# Mutating an antibody Fv against Staphylococcus YlxQ

The target was a YlxQ family RNA-binding protein from Staphylococcus.

Target sequence: MKQPLLNFLGLAMRAGKVKSGESVILTEIKKQRLYLVLIASDASENTIKTLTNKCKSYHIPYRLISNRYELGEAVGKEARVNIGITDQGFAKKLISMIDE

Starting Fv, numbered sequentially along each chain: VH: QVQLQESGAELMKPGASVKLSCKTSGYKFTSSYMEWLKQRPGHGLEWVGEILTFNGNPKYNEKFKGRATFTADTSSNMAYMQLSSLTTEDSAIYYCARLTQYDFDRLDYWGQGTSVTVSS VL: DIVMTQSPSSLSVSAGEKVTLSCKSSQSLKYSYFNGDFLAWYQQKPGQAPKLLIYGASTRYSGVPDRFTGSGSGTDFTLTISSVQAEDLAVYYCQNSYSDPYTFGAGTKLELK

In silico complex, binder last:
Amino acid sequence: MKQPLLNFLGLAMRAGKVKSGESVILTEIKKQRLYLVLIASDASENTIKTLTNKCKSYHIPYRLISNRYELGEAVGKEARVNIGITDQGFAKKLISMIDE
Amino acid sequence: QVQLQESGAELMKPGASVKLSCKTSGYKFTSSYMEWLKQRPGHGLEWVGEILTFNGNPKYNEKFKGRATFTADTSSNMAYMQLSSLTTEDSAIYYCARLTQYDFDRLDYWGQGTSVTVSS
Amino acid sequence: DIVMTQSPSSLSVSAGEKVTLSCKSSQSLKYSYFNGDFLAWYQQKPGQAPKLLIYGASTRYSGVPDRFTGSGSGTDFTLTISSVQAEDLAVYYCQNSYSDPYTFGAGTKLELK
Repeated sequence: MKQPLLNFLGLAMRAGKVKSGESVILTEIKKQRLYLVLIASDASENTIKTLTNKCKSYHIPYRLISNRYELGEAVGKEARVNIGITDQGFAKKLISMIDE
Repeated sequence: QVQLQESGAELMKPGASVKLSCKTSGYKFTSSYMEWLKQRPGHGLEWVGEILTFNGNPKYNEKFKGRATFTADTSSNMAYMQLSSLTTEDSAIYYCARLTQYDFDRLDYWGQGTSVTVSS
Repeated sequence: DIVMTQSPSSLSVSAGEKVTLSCKSSQSLKYSYFNGDFLAWYQQKPGQAPKLLIYGASTRYSGVPDRFTGSGSGTDFTLTISSVQAEDLAVYYCQNSYSDPYTFGAGTKLELK
């Protein structure tokens, strides 16, 4: 995972535009409050199935990326398998950086 | 460039199984779903189902559940559809098409189609 | 399953004419959170795979000529070709992109006189 991407994710966290935790993310997906979900590529098969299925059902873009320790570090935690972006501008920039 | 290349035409007998392939290039294979579609001559398009290529998680149209099987090989960037217990109703052109993990509202790239003919 | 109904089944027009193709869904394809409806249009020329024309009911895919316009919302959708060209001879399909199974209309065949 590229360092500029991690730094930008950290910026989104400091701006209050990030949610994490599976139950929180699932709730925010259903309420249509997320513009992007980042899922750690080393998440369990059940977590990946649950999140990807829910994202697709609610038309929320997602990316399988990085690992739980890098994602956790970017948002000031030891580990995180899921990160939801609550702001459209941050989500669009993150997507462009990931797809580059 | 993004390309989806499907396997060649198949001539089958009723009761047999067929396995179709879709080779991809020009994009990250694991960042998408592979969609499978059926088109009978003189009929419209029918969604057979899809597979998330990252982990092989499939979803099937109920009309094909139990007869269709999707697999993906990330080492070769290949998606496969196997259809069992063939009947003459399965004679069709089968397409693979790409659906990204973020643009769920469009099938932006399609294979050229594989003709399957089932005759008694 | 969402039923997609297209009309007419075929249409014969002269080059340069304006044509309008109808697509109706059995339930709303509008998702209140997003702009636009989850409806796509595809063009299929003889012997070729379908090609994406319009997504989100009204957004032209990259490279699609300006003469193709998608419109409508909810359950009633229209594809308009403002000045038909010879290369537009094809079957046109609308597709529910709202929920699985992702159903298609039966198609409208466009022919030139």

All structures and effects on binding described here came from computational prediction, not from measurement.

## VH Y to E at position 102, VL F to W at position 38

Predicted binding was greatly reduced, and the design had no reliable pose. VH Y102, in CDR-H3, had rested on target P61 and R63, and VL F38, in CDR-L1, on target H59. A charge may have suited the proline poorly, or tryptophan may have crowded the histidine.

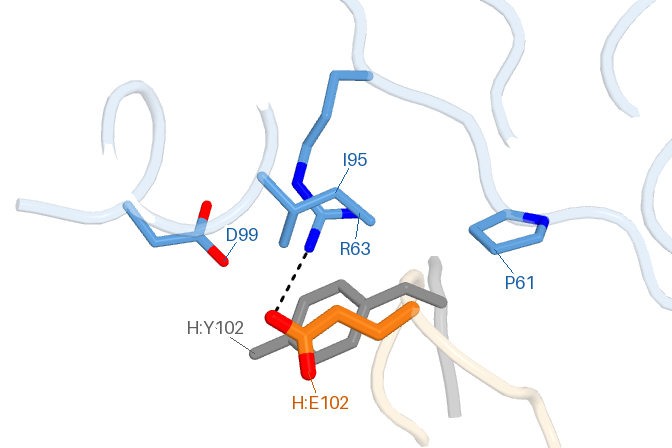
VH Y to E at position 102 near target P61, R63, I95 and D99, with the old side chain gray, the new one orange and the target blue. Only one of the repeated predictions is pictured each time, with dashes for its possible hydrogen bonds; the description keeps to bonds found in a majority of the models.

## VH F to Y at position 104, VL F to I at position 38

This pair reduced predicted binding. VH Y104, in CDR-H3, kept phenylalanine's contacts with target K56, H59 and Y62 and added a hydrogen bond to the target I60 backbone. VL I38 still met target H59, but VL F34 no longer did. Poorer packing around that histidine may have outweighed the new bond.

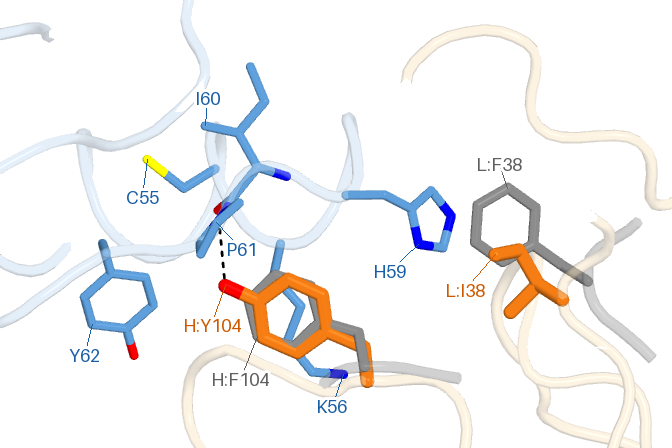
VH F to Y at position 104 and VL F to I at position 38, with target K56, H59, I60 and Y62.

## VH L to E at position 52, VH Y to T at position 102

Predicted binding improved greatly, making this the best design so far. In CDR-H2, VH L52 had leaned on target T52, whereas glutamate hydrogen-bonded to target Y62, whose hydroxyl is a natural partner for a carboxylate. The compact VH T102 kept target P61 and R63 and also reached I95. Nearby, VH N55 gained packing on target I48 and a hydrogen bond to T52. Both mutations were carried forward, their contributions unseparated.

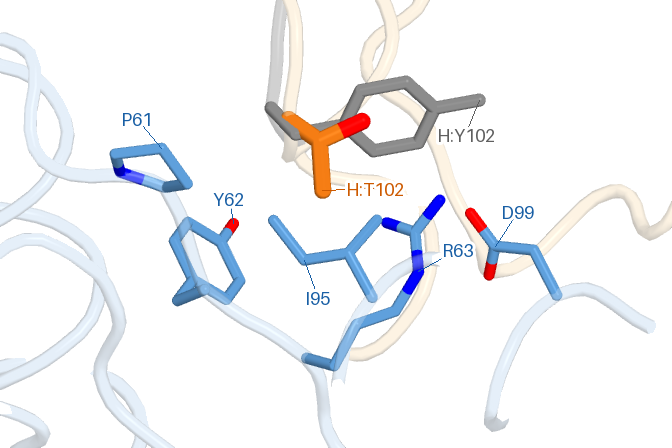
VH Y to T at position 102, with target P61, R63 and I95.

## VH L to F at position 99, VH Q to F at position 101

These CDR-H3 mutations sharply reduced predicted binding and left the pose uncertain. VH L99 had only grazed target K56. VH Q101 had paired backbone to backbone with target Y62, on a strand, and hydrogen-bonded to R63. Two new rings may have been too bulky there.

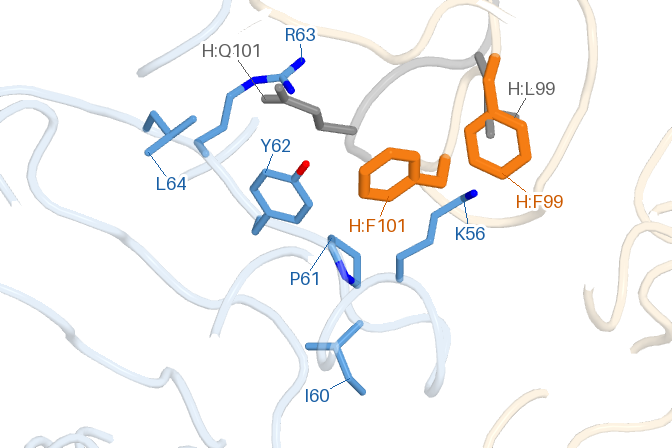
VH L to F at position 99 and Q to F at position 101, laid onto the earlier pose near target K56, Y62 and R63.

## VH S to D at position 31, VL F to S at position 34

Predicted binding was much reduced, with no dependable pose. VH S31, in CDR-H1, had just brushed target R63, and VL F34, in CDR-L1, target H59. Such faint contacts did not explain the loss.

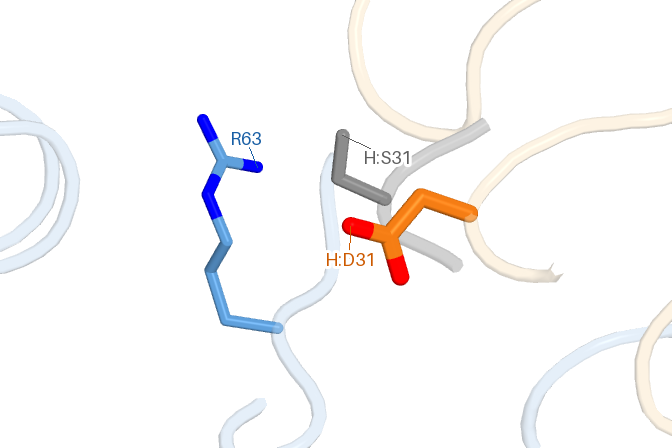
VH S to D at position 31, with target R63.

## VH E to W at position 52, VH F to L at position 104

The model predicted greatly reduced binding and could not place the Fv with confidence. Tryptophan removed the carboxylate that had bonded to target Y62, and leucine removed the ring lying against target K56, H59 and Y62. Either loss could have been responsible.

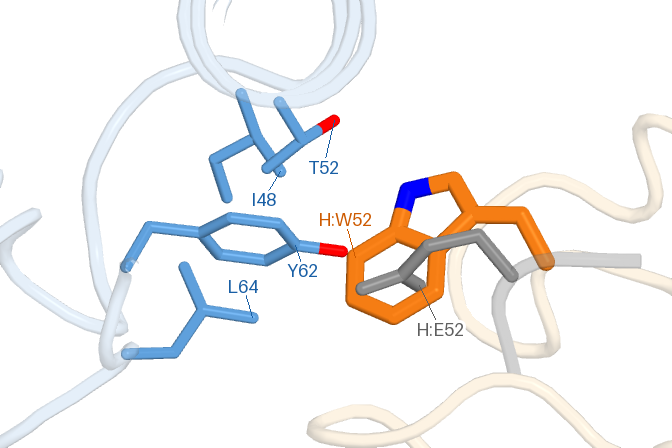
VH E to W at position 52, with target I48, T52, Y62 and L64.

## VH N to H at position 57, VH F to Y at position 104

Predicted binding was strongly reduced, and no trustworthy pose emerged. VH N57, in CDR-H2, had touched target K49 and hydrogen-bonded to N53 on a helix, a fit that histidine may not have matched. However, VH Y104 had now appeared in two weaker designs and remained a suspect too.

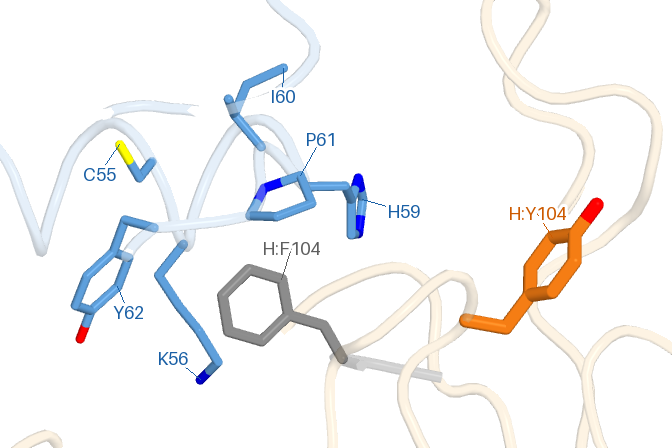
VH F to Y at position 104, laid onto the earlier pose near target K56, H59, I60 and Y62.

## VH Y to H at position 33, VH F to A at position 54

Here predicted binding was greatly reduced, leaving no clear pose. VH Y33, in CDR-H1, had packed against target K56 and Y62 and hydrogen-bonded to the latter. VH F54, in CDR-H2, had covered target S41, I48 and L64. Shrinking both probably gave up too much nonpolar packing.

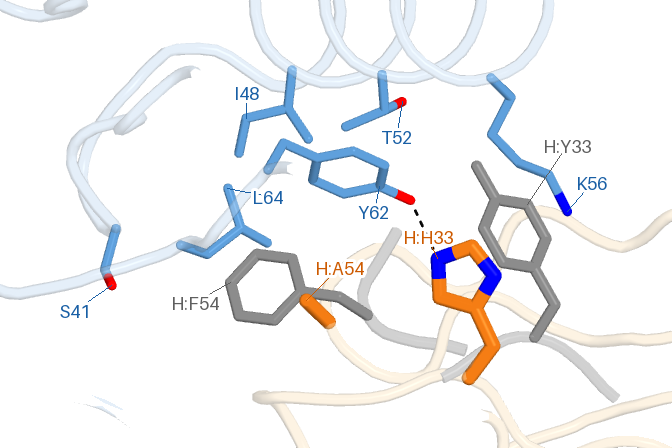
VH Y to H at position 33 and F to A at position 54, with target I48, K56, Y62 and L64.

## VH S to N at position 31, VL F to Y at position 34

Predicted binding improved, and this became the best design so far. Where serine had hardly reached target R63, VH N31 packed against it and hydrogen-bonded to it through its own backbone. VL Y34 made no lasting contact, so the asparagine was the likelier, though unproven, source of the gain. Both mutations were kept.

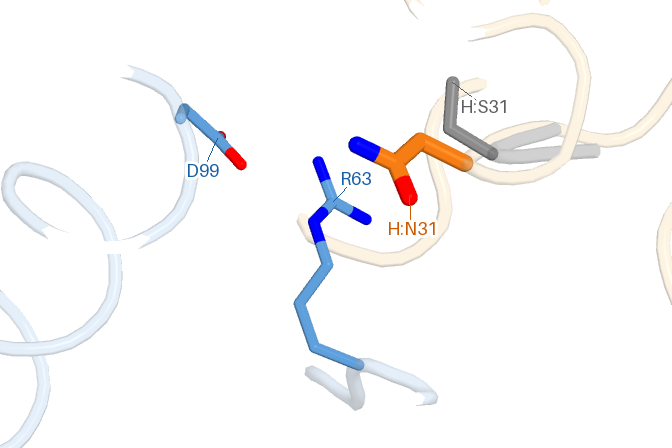
VH S to N at position 31, with target R63 and D99.

## VH L to W at position 99, VL Y to R at position 33

The result was reduced predicted binding. VH W99 packed against target K56, and VH E35 gained a salt bridge to that lysine. VL Y33, in CDR-L1, had rested on target Q32, while arginine added hydrogen bonds to Q32 and the L34 backbone and packed on Y35. Yet VH Y33 and E52 both lost their bonds to target Y62, and VH N31 its bond to R63, which may have mattered more.

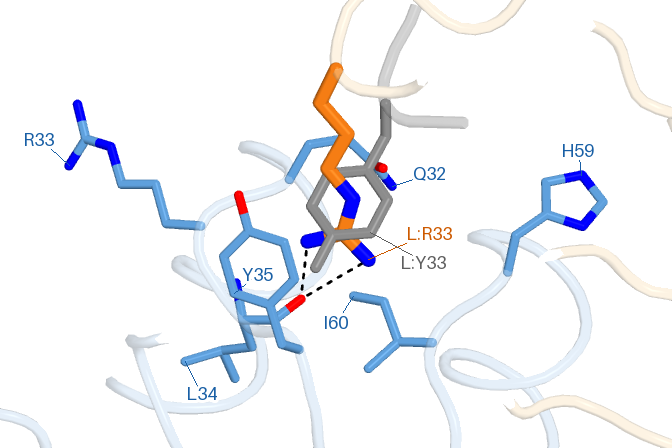
VL Y to R at position 33, with target Q32, L34 and Y35.

## VH T to I at position 102, VL S to I at position 32

Predicted binding was essentially unchanged, and neither mutation was kept. VH I102, branched like threonine, held target R63 and I95 but not P61. VL I32 lost serine's hydrogen bond to target Q32, while VL Y31 gained one to the target Y58 backbone. These small shifts may have cancelled.

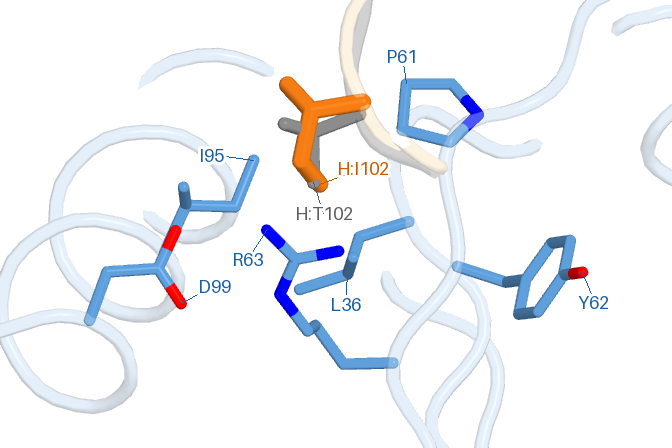
VH T to I at position 102, with target P61, R63 and I95.

## VH Q to L at position 101, VL Y to S at position 31

This design showed greatly reduced predicted binding. VH L101 preserved the backbone pairing with target Y62 and bonded to R63 through its backbone. VL Y31, in CDR-L1, had spanned target Q32, Y58 and H59, but serine held none of them. VH N31, N55 and N57 also lost hydrogen bonds. The missing ring was a plausible cause, though it was not tested alone.

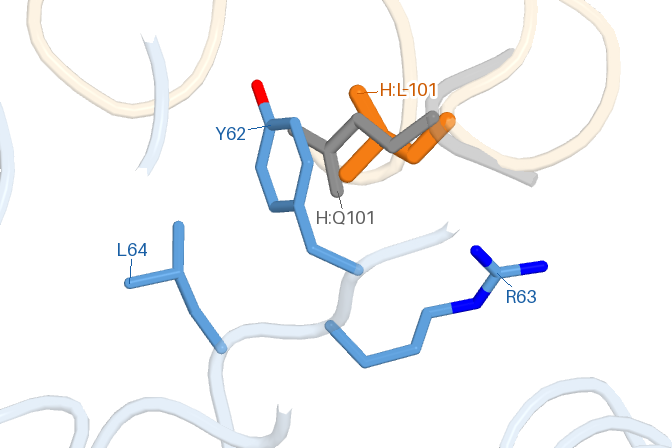
VH Q to L at position 101, with target Y62, R63 and L64.

## VH Q to P at position 101, VL Y to I at position 31

Predicted binding was heavily reduced, and the pose shifted. VH P101, lacking a backbone NH, lost the pairing with target Y62 but still packed there. VL I31 retained only target H59 of tyrosine's partners, and VH N55 left target I48 and T52. Weakening both footholds probably let the Fv slide.

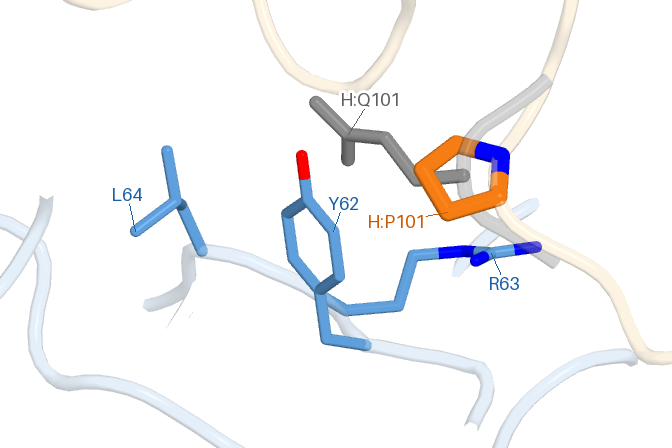
VH Q to P at position 101, with target Y62, R63 and L64.

## VL Y to R at position 33, VL F to D at position 38

A large reduction in predicted binding followed, with a displaced pose. VL R33 again bonded to target Q32 and L34, but VL D38 lost phenylalanine's contact with target H59. Across the interface, VH F54 left target S41 and VH N55 left I48. A short, charged side chain was probably a poor substitute for the ring, although arginine may also have pulled the Fv out of place.

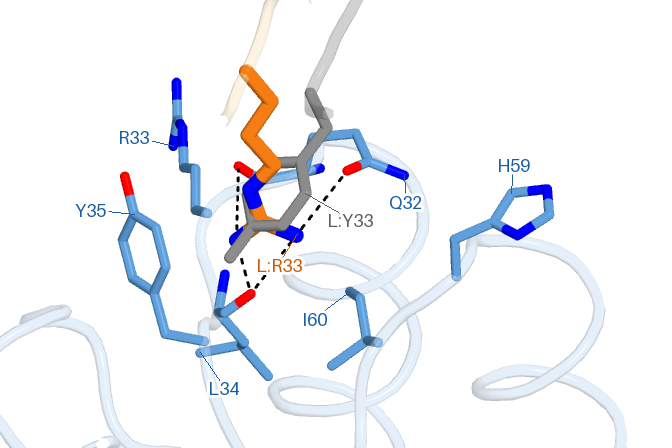
VL Y to R at position 33, with target Q32, L34, Y35 and H59.

## VL Y to N at position 33, VL F to Y at position 38

Predicted binding stayed about the same, so the best design so far stood. VL N33 gave up tyrosine's contact with target Q32, while VL Y38 packed against target H59 as phenylalanine had. This suggested that the ring at VL 38 mattered more than the one at VL 33.

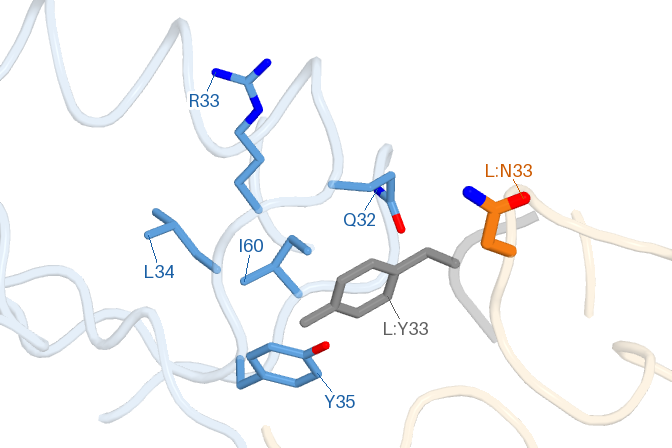
VL Y to N at position 33, with target Q32, L34 and Y35.

## The final design

The best design overall carried S to N at position 31, L to E at position 52 and Y to T at position 102 in VH, with F to Y at position 34 in VL. Its predicted binding was greatly improved over the start, and its interface was modelled with confidence.

Final sequence: VH: QVQLQESGAELMKPGASVKLSCKTSGYKFTNSYMEWLKQRPGHGLEWVGEIETFNGNPKYNEKFKGRATFTADTSSNMAYMQLSSLTTEDSAIYYCARLTQTDFDRLDYWGQGTSVTVSS VL: DIVMTQSPSSLSVSAGEKVTLSCKSSQSLKYSYYNGDFLAWYQQKPGQAPKLLIYGASTRYSGVPDRFTGSGSGTDFTLTISSVQAEDLAVYYCQNSYSDPYTFGAGTKLELK

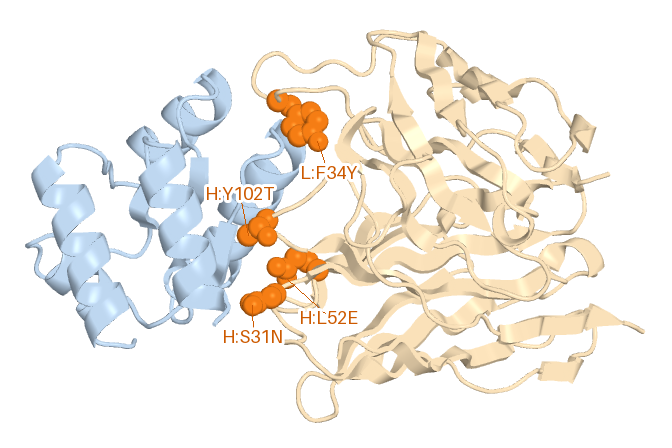
The whole final complex, with the target pale blue, the Fv pale orange and the side chains that differ from the start as orange spheres.

## What the target wants from a binder

The predictions favored an interface centered on target K56, H59, Y62 and R63. Target Y62 took hydrogen bonds from VH Y33 and E52 and backbone pairing from VH Q101. Target K56 was met by an acid at VH 50 and a hydrogen bond from VL Y102. Near target R63, a neutral amide at VH 31 and a compact, branched residue at VH 102 fared well.

Aromatic rings were favored at VH 104, VL 31 and VL 38 around target H59, and at VH 54 over target I48 and L64. VH N55 and N57 supplied hydrogen bonds to the target helix at T52 and N53. VL 32 and 33 appeared more forgiving.

Because mutations came in pairs, the warnings were tentative. The predictions went against shrinking those rings, added bulk at VH 99, proline at VH 101, tyrosine at VH 104, arginine at VL 33, and acids at VH 31, VH 102 or VL 38. Extra bonds at the edge were not favored when contacts with target Y62 and R63 were lost along the way.